Student: How does a binder cover a greasy patch that is ringed by charges of both signs? This site, on a PadR family transcriptional regulator from Glutamicibacter, mixes leucines and aromatic rings with lysines, arginines and a glutamate.

The target sequence is: MLEQREKIATNIRKGVLEYCVLGSLASEDKYGLELAEELTKLHLTAGEGSLYPLLARMKTAGLVETRWEEGGAGRKRKYYSITDRGRVMLKEFRAVWADITEQVEQLLGGQDGEAS

The starting minibinder is: SRAERLFRFAAEEALADNRERRERGEAGRGAGVDEVISLFRRYAGRENLEEFLRSLAFLRSEYPDGSEVLDRIEDELRRLLARAQ

In silico complex, binder last:
Amino acid sequence: MLEQREKIATNIRKGVLEYCVLGSLASEDKYGLELAEELTKLHLTAGEGSLYPLLARMKTAGLVETRWEEGGAGRKRKYYSITDRGRVMLKEFRAVWADITEQVEQLLGGQDGEAS
Amino acid sequence: SRAERLFRFAAEEALADNRERRERGEAGRGAGVDEVISLFRRYAGRENLEEFLRSLAFLRSEYPDGSEVLDRIEDELRRLLARAQ
């Protein structure tokens, strides 16, 4: 019942998580922990694991970049930024997502639909 | 839990930073360890700290070459647990 709904949601979220990271960073550069906290509050998580392996792969792929900045009390924090390549990927995702959601709605909600 | 997810994220970030610095021959100053320690203050309840301690066992198995970083994290965590009593 509720467990199956949560399982379905988890699988869907895994498929979009990378682009949610890009969307968050497109609005503002963020410290890694701040980013992880934001996504976790929205239930945008990688199943039971942490978000770090995803960010590491995205950095390797050139979608994000990092730098160390001094925080309070002389402590350094890792700061994440979206790259130009990341912005292109985010734009492509927005177009694909719009198409996919419309197609899914036609199959599930408007089976005999006359949607224009 | 949410606290554990954030702990694992910060710890993995610290482990990766330490590995990169060692590979470049830089002084190993675990900058990311400070972020992990900042979580201990935010999530200072004993239940959270005990959960973090259990997560360290998993991290040690996943990152066998990260014992120096994880030892420092564990030392601070156990110090806080002793004070929480």

Tutor: It needs to match shape while offering partners to the polar groups it covers. All structures and binding outcomes here come from computer prediction, not from measurement. Each variant is compared with its parent, the best design so far.

Student: What does D17N do in the binder's first helix?

Tutor: Predicted binding is about the same, so the parent stays. Binder Asp17 lies against target Trp68 and hydrogen-bonds to it. Asn17 keeps the packing but bonds to target Lys78, which also gains a salt bridge with binder Glu20. Binder Arg5 and Glu13 lose some contact, so the changes may cancel.

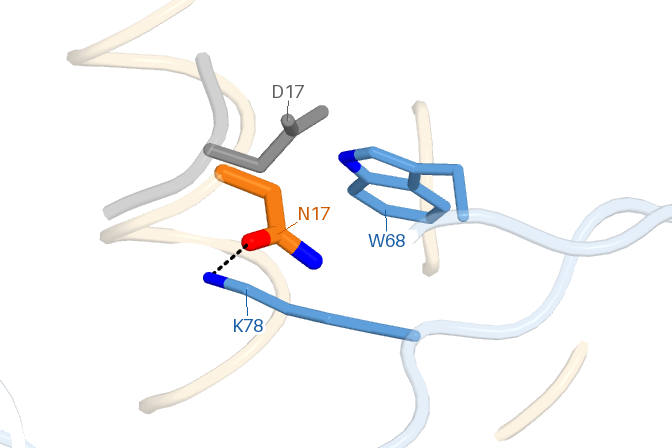
D17N is shown with the old side chain in gray, the new one in orange, and target Trp68 and Lys78 in blue. Dashes in these pictures mark polar contacts in a single prediction; the description keeps to bonds found in a majority of the models.

Student: And E12R+D17Q+R54E?

Tutor: This variant is predicted to weaken binding greatly, and it has no reliable placement. In the parent, Glu12 hydrogen-bonds to target Ser50 and rests on target Tyr52, Asp17 meets target Trp68, and Arg54, in the third helix, has no regular partner. The interface mutations are the likelier culprits, but neither is isolated.

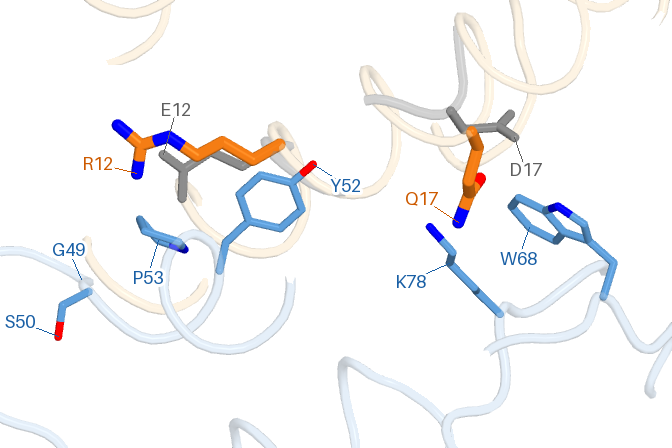
E12R and D17Q appear with target Ser50, Tyr52, Trp68 and Lys78.

Student: What about E20Y+E35K+R41K?

Tutor: Predicted binding falls sharply, leaving the binder's position uncertain. The parent's Glu20 only grazes target Lys59, and its Arg41 sits near the like-charged target Arg75. Its Glu35, in the second helix, forms a salt bridge with target Arg77. Lysine there plausibly turns attraction into repulsion, though the other mutations may contribute.

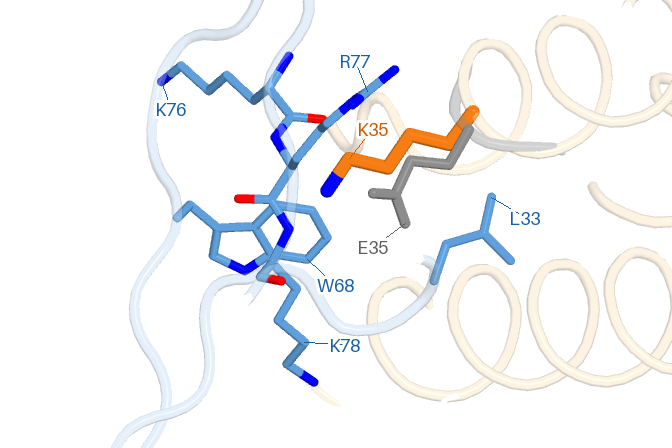
E35K, laid onto the parent's pose, is shown near target Lys76, Arg77 and Lys78.

Student: How does L6F+E13D+A16M fare?

Tutor: It is predicted to bind far more weakly, with no dependable pose. In the parent's first helix, Leu6 fits against target Leu33, Ala36 and Glu37. Binder Glu13 and Ala16 touch target Tyr52, and Glu13 hydrogen-bonds to target Tyr80. The larger side chains may crowd this face, while aspartate may fall short of that bond.

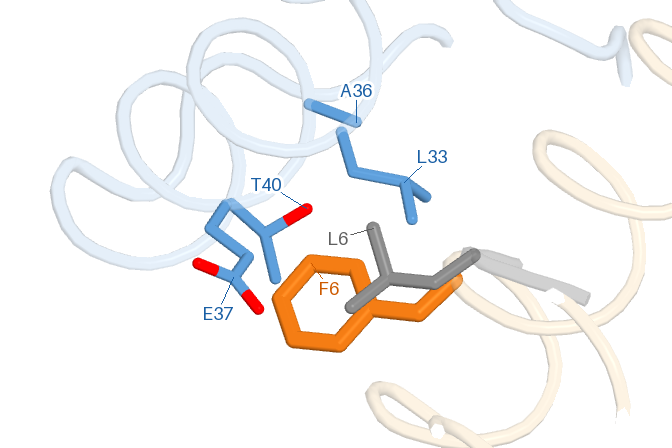
L6F is drawn beside target Leu33, Ala36, Glu37 and Thr40.

Student: What happens with A16G+A31P+F58R?

Tutor: This is predicted to strengthen binding, and it becomes the parent. Binder Gly16 gives up most of alanine's contact with target Tyr52. Pro31, in a binder loop, lies against target Trp68 and Lys76 as alanine does, and position 58, in the third helix, has no consistent target contact either way. Binder Asp17 gains a salt bridge with target Lys78. Proline may stiffen the loop, but no single mutation can take the credit.

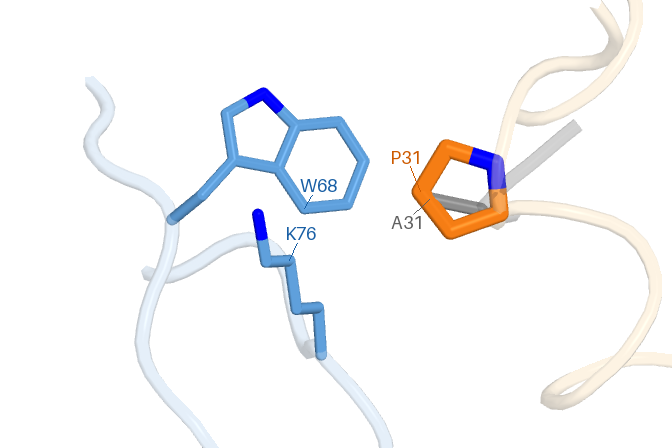
A31P is shown with target Trp68 and Lys76.

Student: And A10L+E12R+E13K?

Tutor: Binding is predicted to weaken greatly, and the binder adopts a different pose. Its position 10 loses a faint touch on target Leu33. Binder Arg12 now pairs with target Glu92, and both it and Lys13 contact target Met89. The glutamates' hydrogen bonds to target Ser50 and Tyr80 are gone, suggesting that the original site suits these positive replacements poorly.

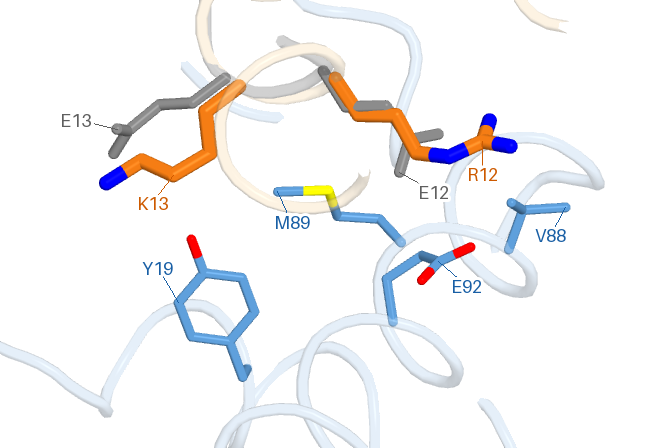
E12R and E13K appear with target Val88, Met89 and Glu92, with the old binder laid onto the new pose.

Student: What comes of F9Y+E13A+R42K?

Tutor: The prediction is weaker binding. Binder Tyr9 keeps phenylalanine's neighbors, including target Leu33, Leu51 and Tyr52, and binder Lys42 preserves the salt bridge to target Glu37. However, Ala13 cannot hydrogen-bond to target Tyr80, and binder Glu35 loses its bridge to target Arg77. Those losses could be responsible, as could placing a hydroxyl in greasy surroundings.

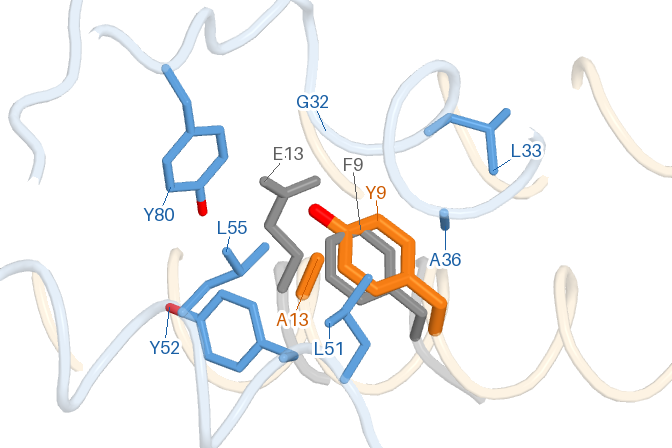
F9Y and E13A are drawn among target Leu33, Leu51, Tyr52, Leu55 and Tyr80.

Student: Does L39I change anything?

Tutor: Predicted binding hardly moves, and the parent is kept. Either side chain reaches from the binder's second helix to target Leu33, so this hydrophobic contact seems to tolerate different branching.

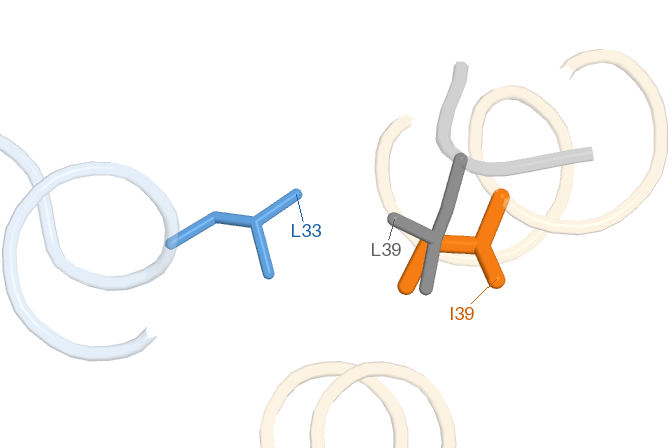
L39I is shown beside target Leu33.

Student: How about D34L+E35L+S38W?

Tutor: A large loss of binding is predicted, with no trustworthy pose. The parent's Asp34 and Glu35 form salt bridges with target Arg75 and Arg77, which leucines cannot do. Its Ser38 just brushes target Leu33, and tryptophan may be too bulky there. These effects cannot be separated here.

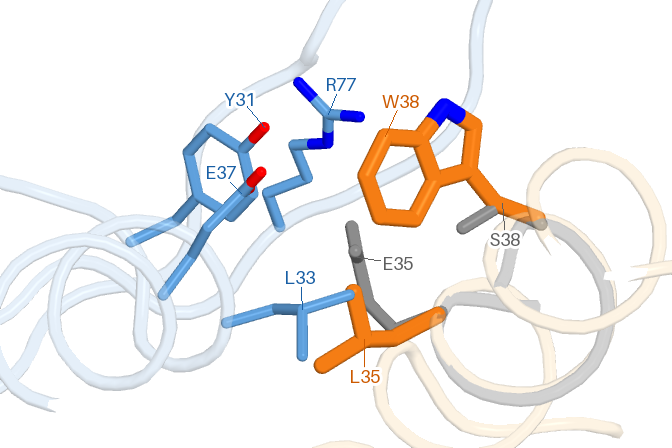
E35L and S38W, laid onto the parent's pose, appear with target Tyr31, Leu33, Glu37 and Arg77.

Student: What does R2E do?

Tutor: It leaves predicted binding essentially level and is not carried forward. Binder Arg2 lies against target Thr40 and Lys41, while Glu2 keeps only the threonine. Although its charge complements the lysine, no salt bridge appears.

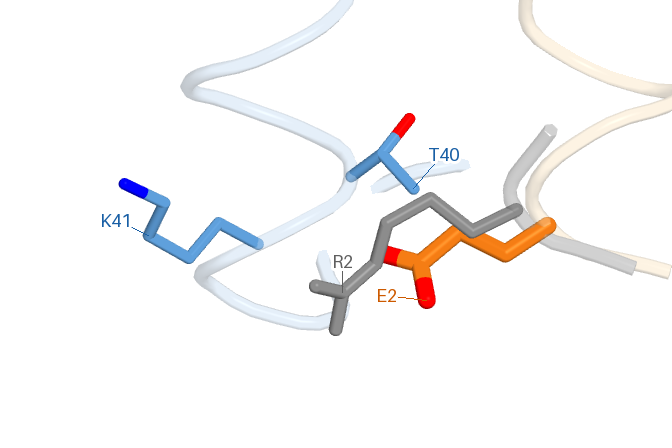
R2E is drawn with target Thr40 and Lys41.

Student: And F9L?

Tutor: That is predicted to weaken binding. Binder Phe9 nestles among target Gly32, Leu33, Ala36, Leu51, Tyr52 and Leu55. Leucine no longer reaches Ala36, Leu51 or Leu55. It is still hydrophobic, but apparently too small to fill the space as the ring does.

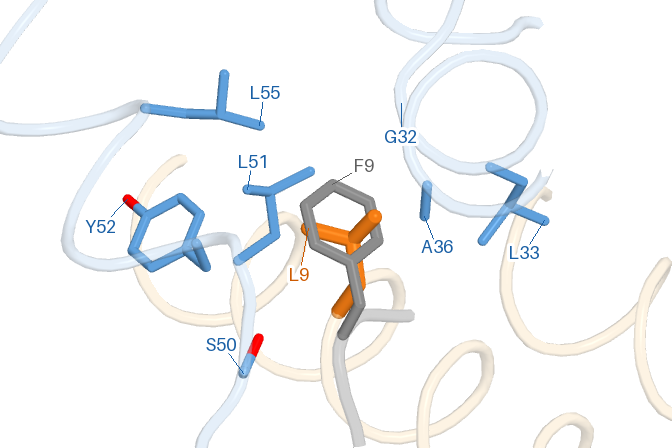
F9L is shown among target Gly32, Leu33, Ala36, Leu51, Tyr52 and Leu55.

Student: What is the effect of L6Q?

Tutor: Binding is predicted to stay much the same, so Leu6 remains. Binder Gln6 still lies along target Leu33 and Glu37, losing target Ala36 but adding a hydrogen bond to Glu37. The new bond may offset the lost packing, although contacts elsewhere shift too.

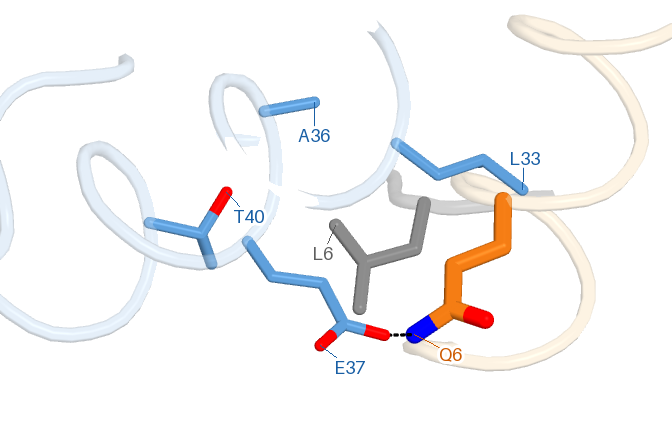
L6Q appears with target Leu33, Ala36 and Glu37.

Student: What about E13K alone?

Tutor: Predicted binding weakens drastically, and no clear placement emerges. Binder Glu13 accepts a hydrogen bond from target Tyr80 and lies against target Tyr52 and Lys78. Lysine cannot accept that bond and would bring like charges together. The earlier variants carrying aspartate, alanine or lysine here also fare worse, consistent with a need for both glutamate's reach and its carboxylate.

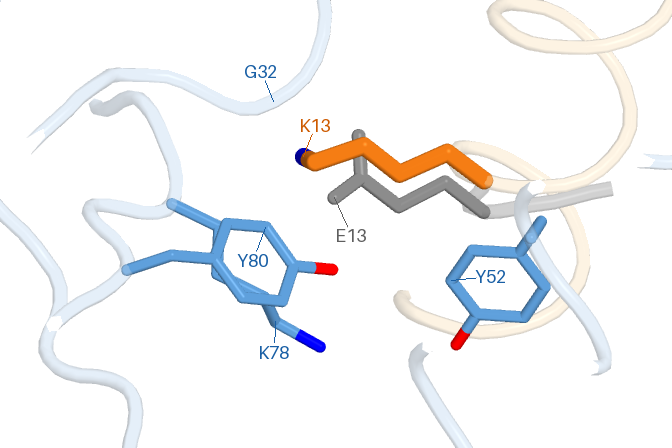
E13K is drawn near target Tyr52, Lys78 and Tyr80.

Student: How does the reversal G16A turn out?

Tutor: No real change in binding is predicted, and the parent keeps Gly16. Alanine restores packing against target Tyr52, while binder Asp17 loses its bridge to target Lys78. This suggests that the earlier gain owes more to A31P, F58R or both.

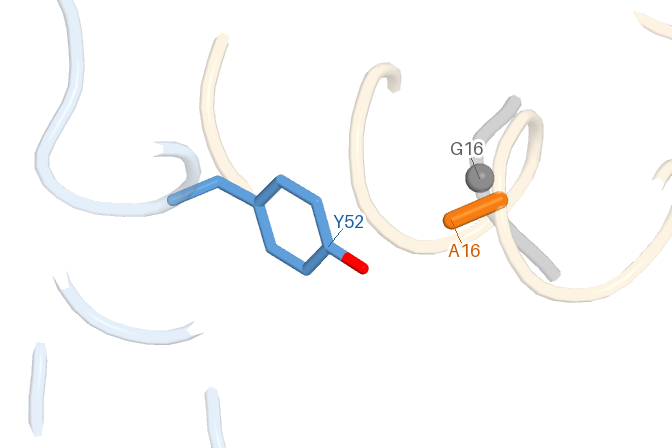
G16A is shown beside target Tyr52.

Student: And E35A?

Tutor: This mutation is predicted to weaken binding severely. Binder Glu35 rests against target Tyr31 and pairs with target Arg77, whereas alanine loses both and merely skims target Lys76. Binder Asp34 also stops packing against target Arg75. The glutamate seems to anchor the second helix, which fits the poor predictions for variants with lysine or leucine here.

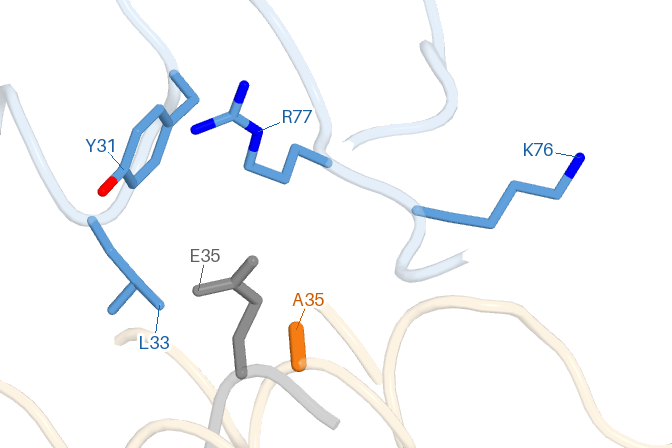
E35A appears with target Tyr31, Lys76 and Arg77.

Student: What does R5L do?

Tutor: Weaker binding is predicted. Binder Arg5 donates a hydrogen bond to the backbone of target Gly47. Leucine's side chain cannot, and it makes only glancing contact nearby. Yet that bond also disappears with L6Q at no evident cost, so its loss is an incomplete explanation.

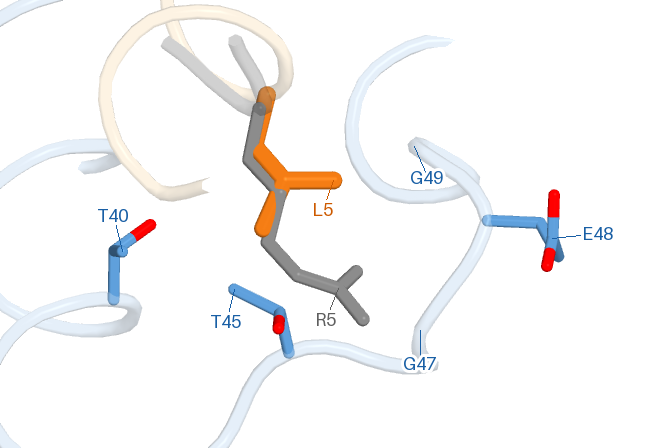
R5L is drawn near target Thr40, Thr45, Gly47 and Gly49.

Student: What happens with D17N on the current parent?

Tutor: Here it is predicted to strengthen binding, and the variant becomes the parent. Binder Asn17 stays against target Trp68 and replaces aspartate's salt bridge to target Lys78 with a hydrogen bond, while binder Glu20 gains a bridge to that lysine. Some contacts lapse, including binder Arg5 with target Gly47 and binder Pro31 with target Trp68. The same new bonds bring no gain in the starting design, so the background appears to matter in a way the contacts do not explain.

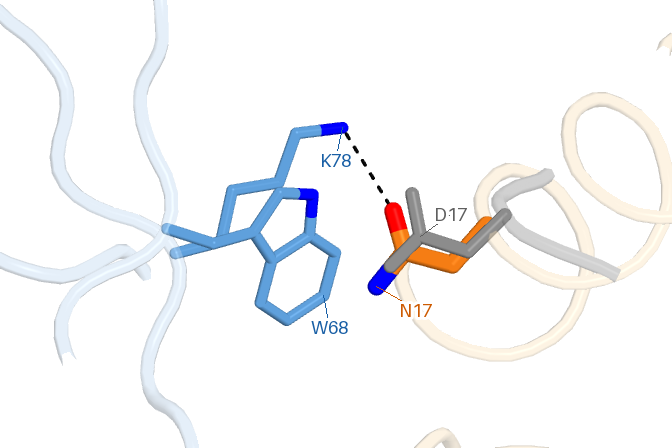
D17N is shown with target Trp68 and Lys78.

Student: Which design is best overall?

Tutor: It is this one, carrying A16G+D17N+A31P+F58R. It is predicted to bind far more strongly than the start, and its interface is modelled with confidence.

Its sequence is: SRAERLFRFAAEEALGNNRERRERGEAGRGPGVDEVISLFRRYAGRENLEEFLRSLARLRSEYPDGSEVLDRIEDELRRLLARAQ

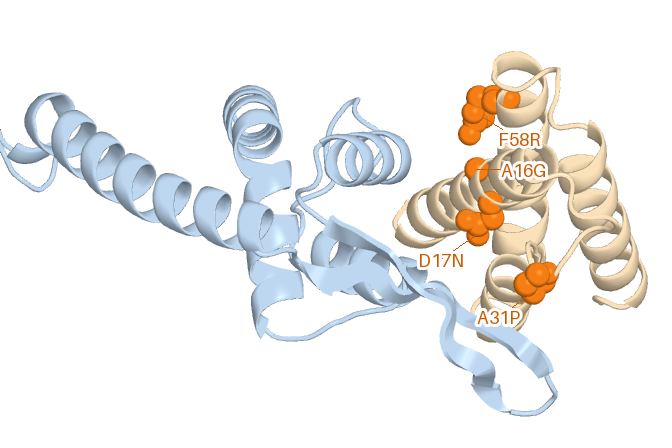
The whole final complex shows the target in pale blue and the binder in pale orange, with orange spheres for side chains that differ from the start.

Student: So what does this target want from a binder?

Tutor: The predictions favor a hydrophobic center held by well-placed acids. On the binder, that means phenylalanine at position 9 among the target's leucines and Tyr52, glutamate at 13 for target Tyr80, and glutamate at 35 for target Arg77. In the final background, they prefer a neutral amide at 17, sharing target Lys78 with binder Glu20. They also favor keeping binder Arg5, and Pro31 together with Arg58, for less certain reasons.

Binder Glu12 and Arg42 supply polar partners for target Ser50 and Glu37, though neither is tested alone. There is some freedom at binder positions 2, 6, 16 and 39. The changes to avoid, going by the predictions, are shrinking the side chain at 9 and removing or reversing the negative charge at 13 or 35.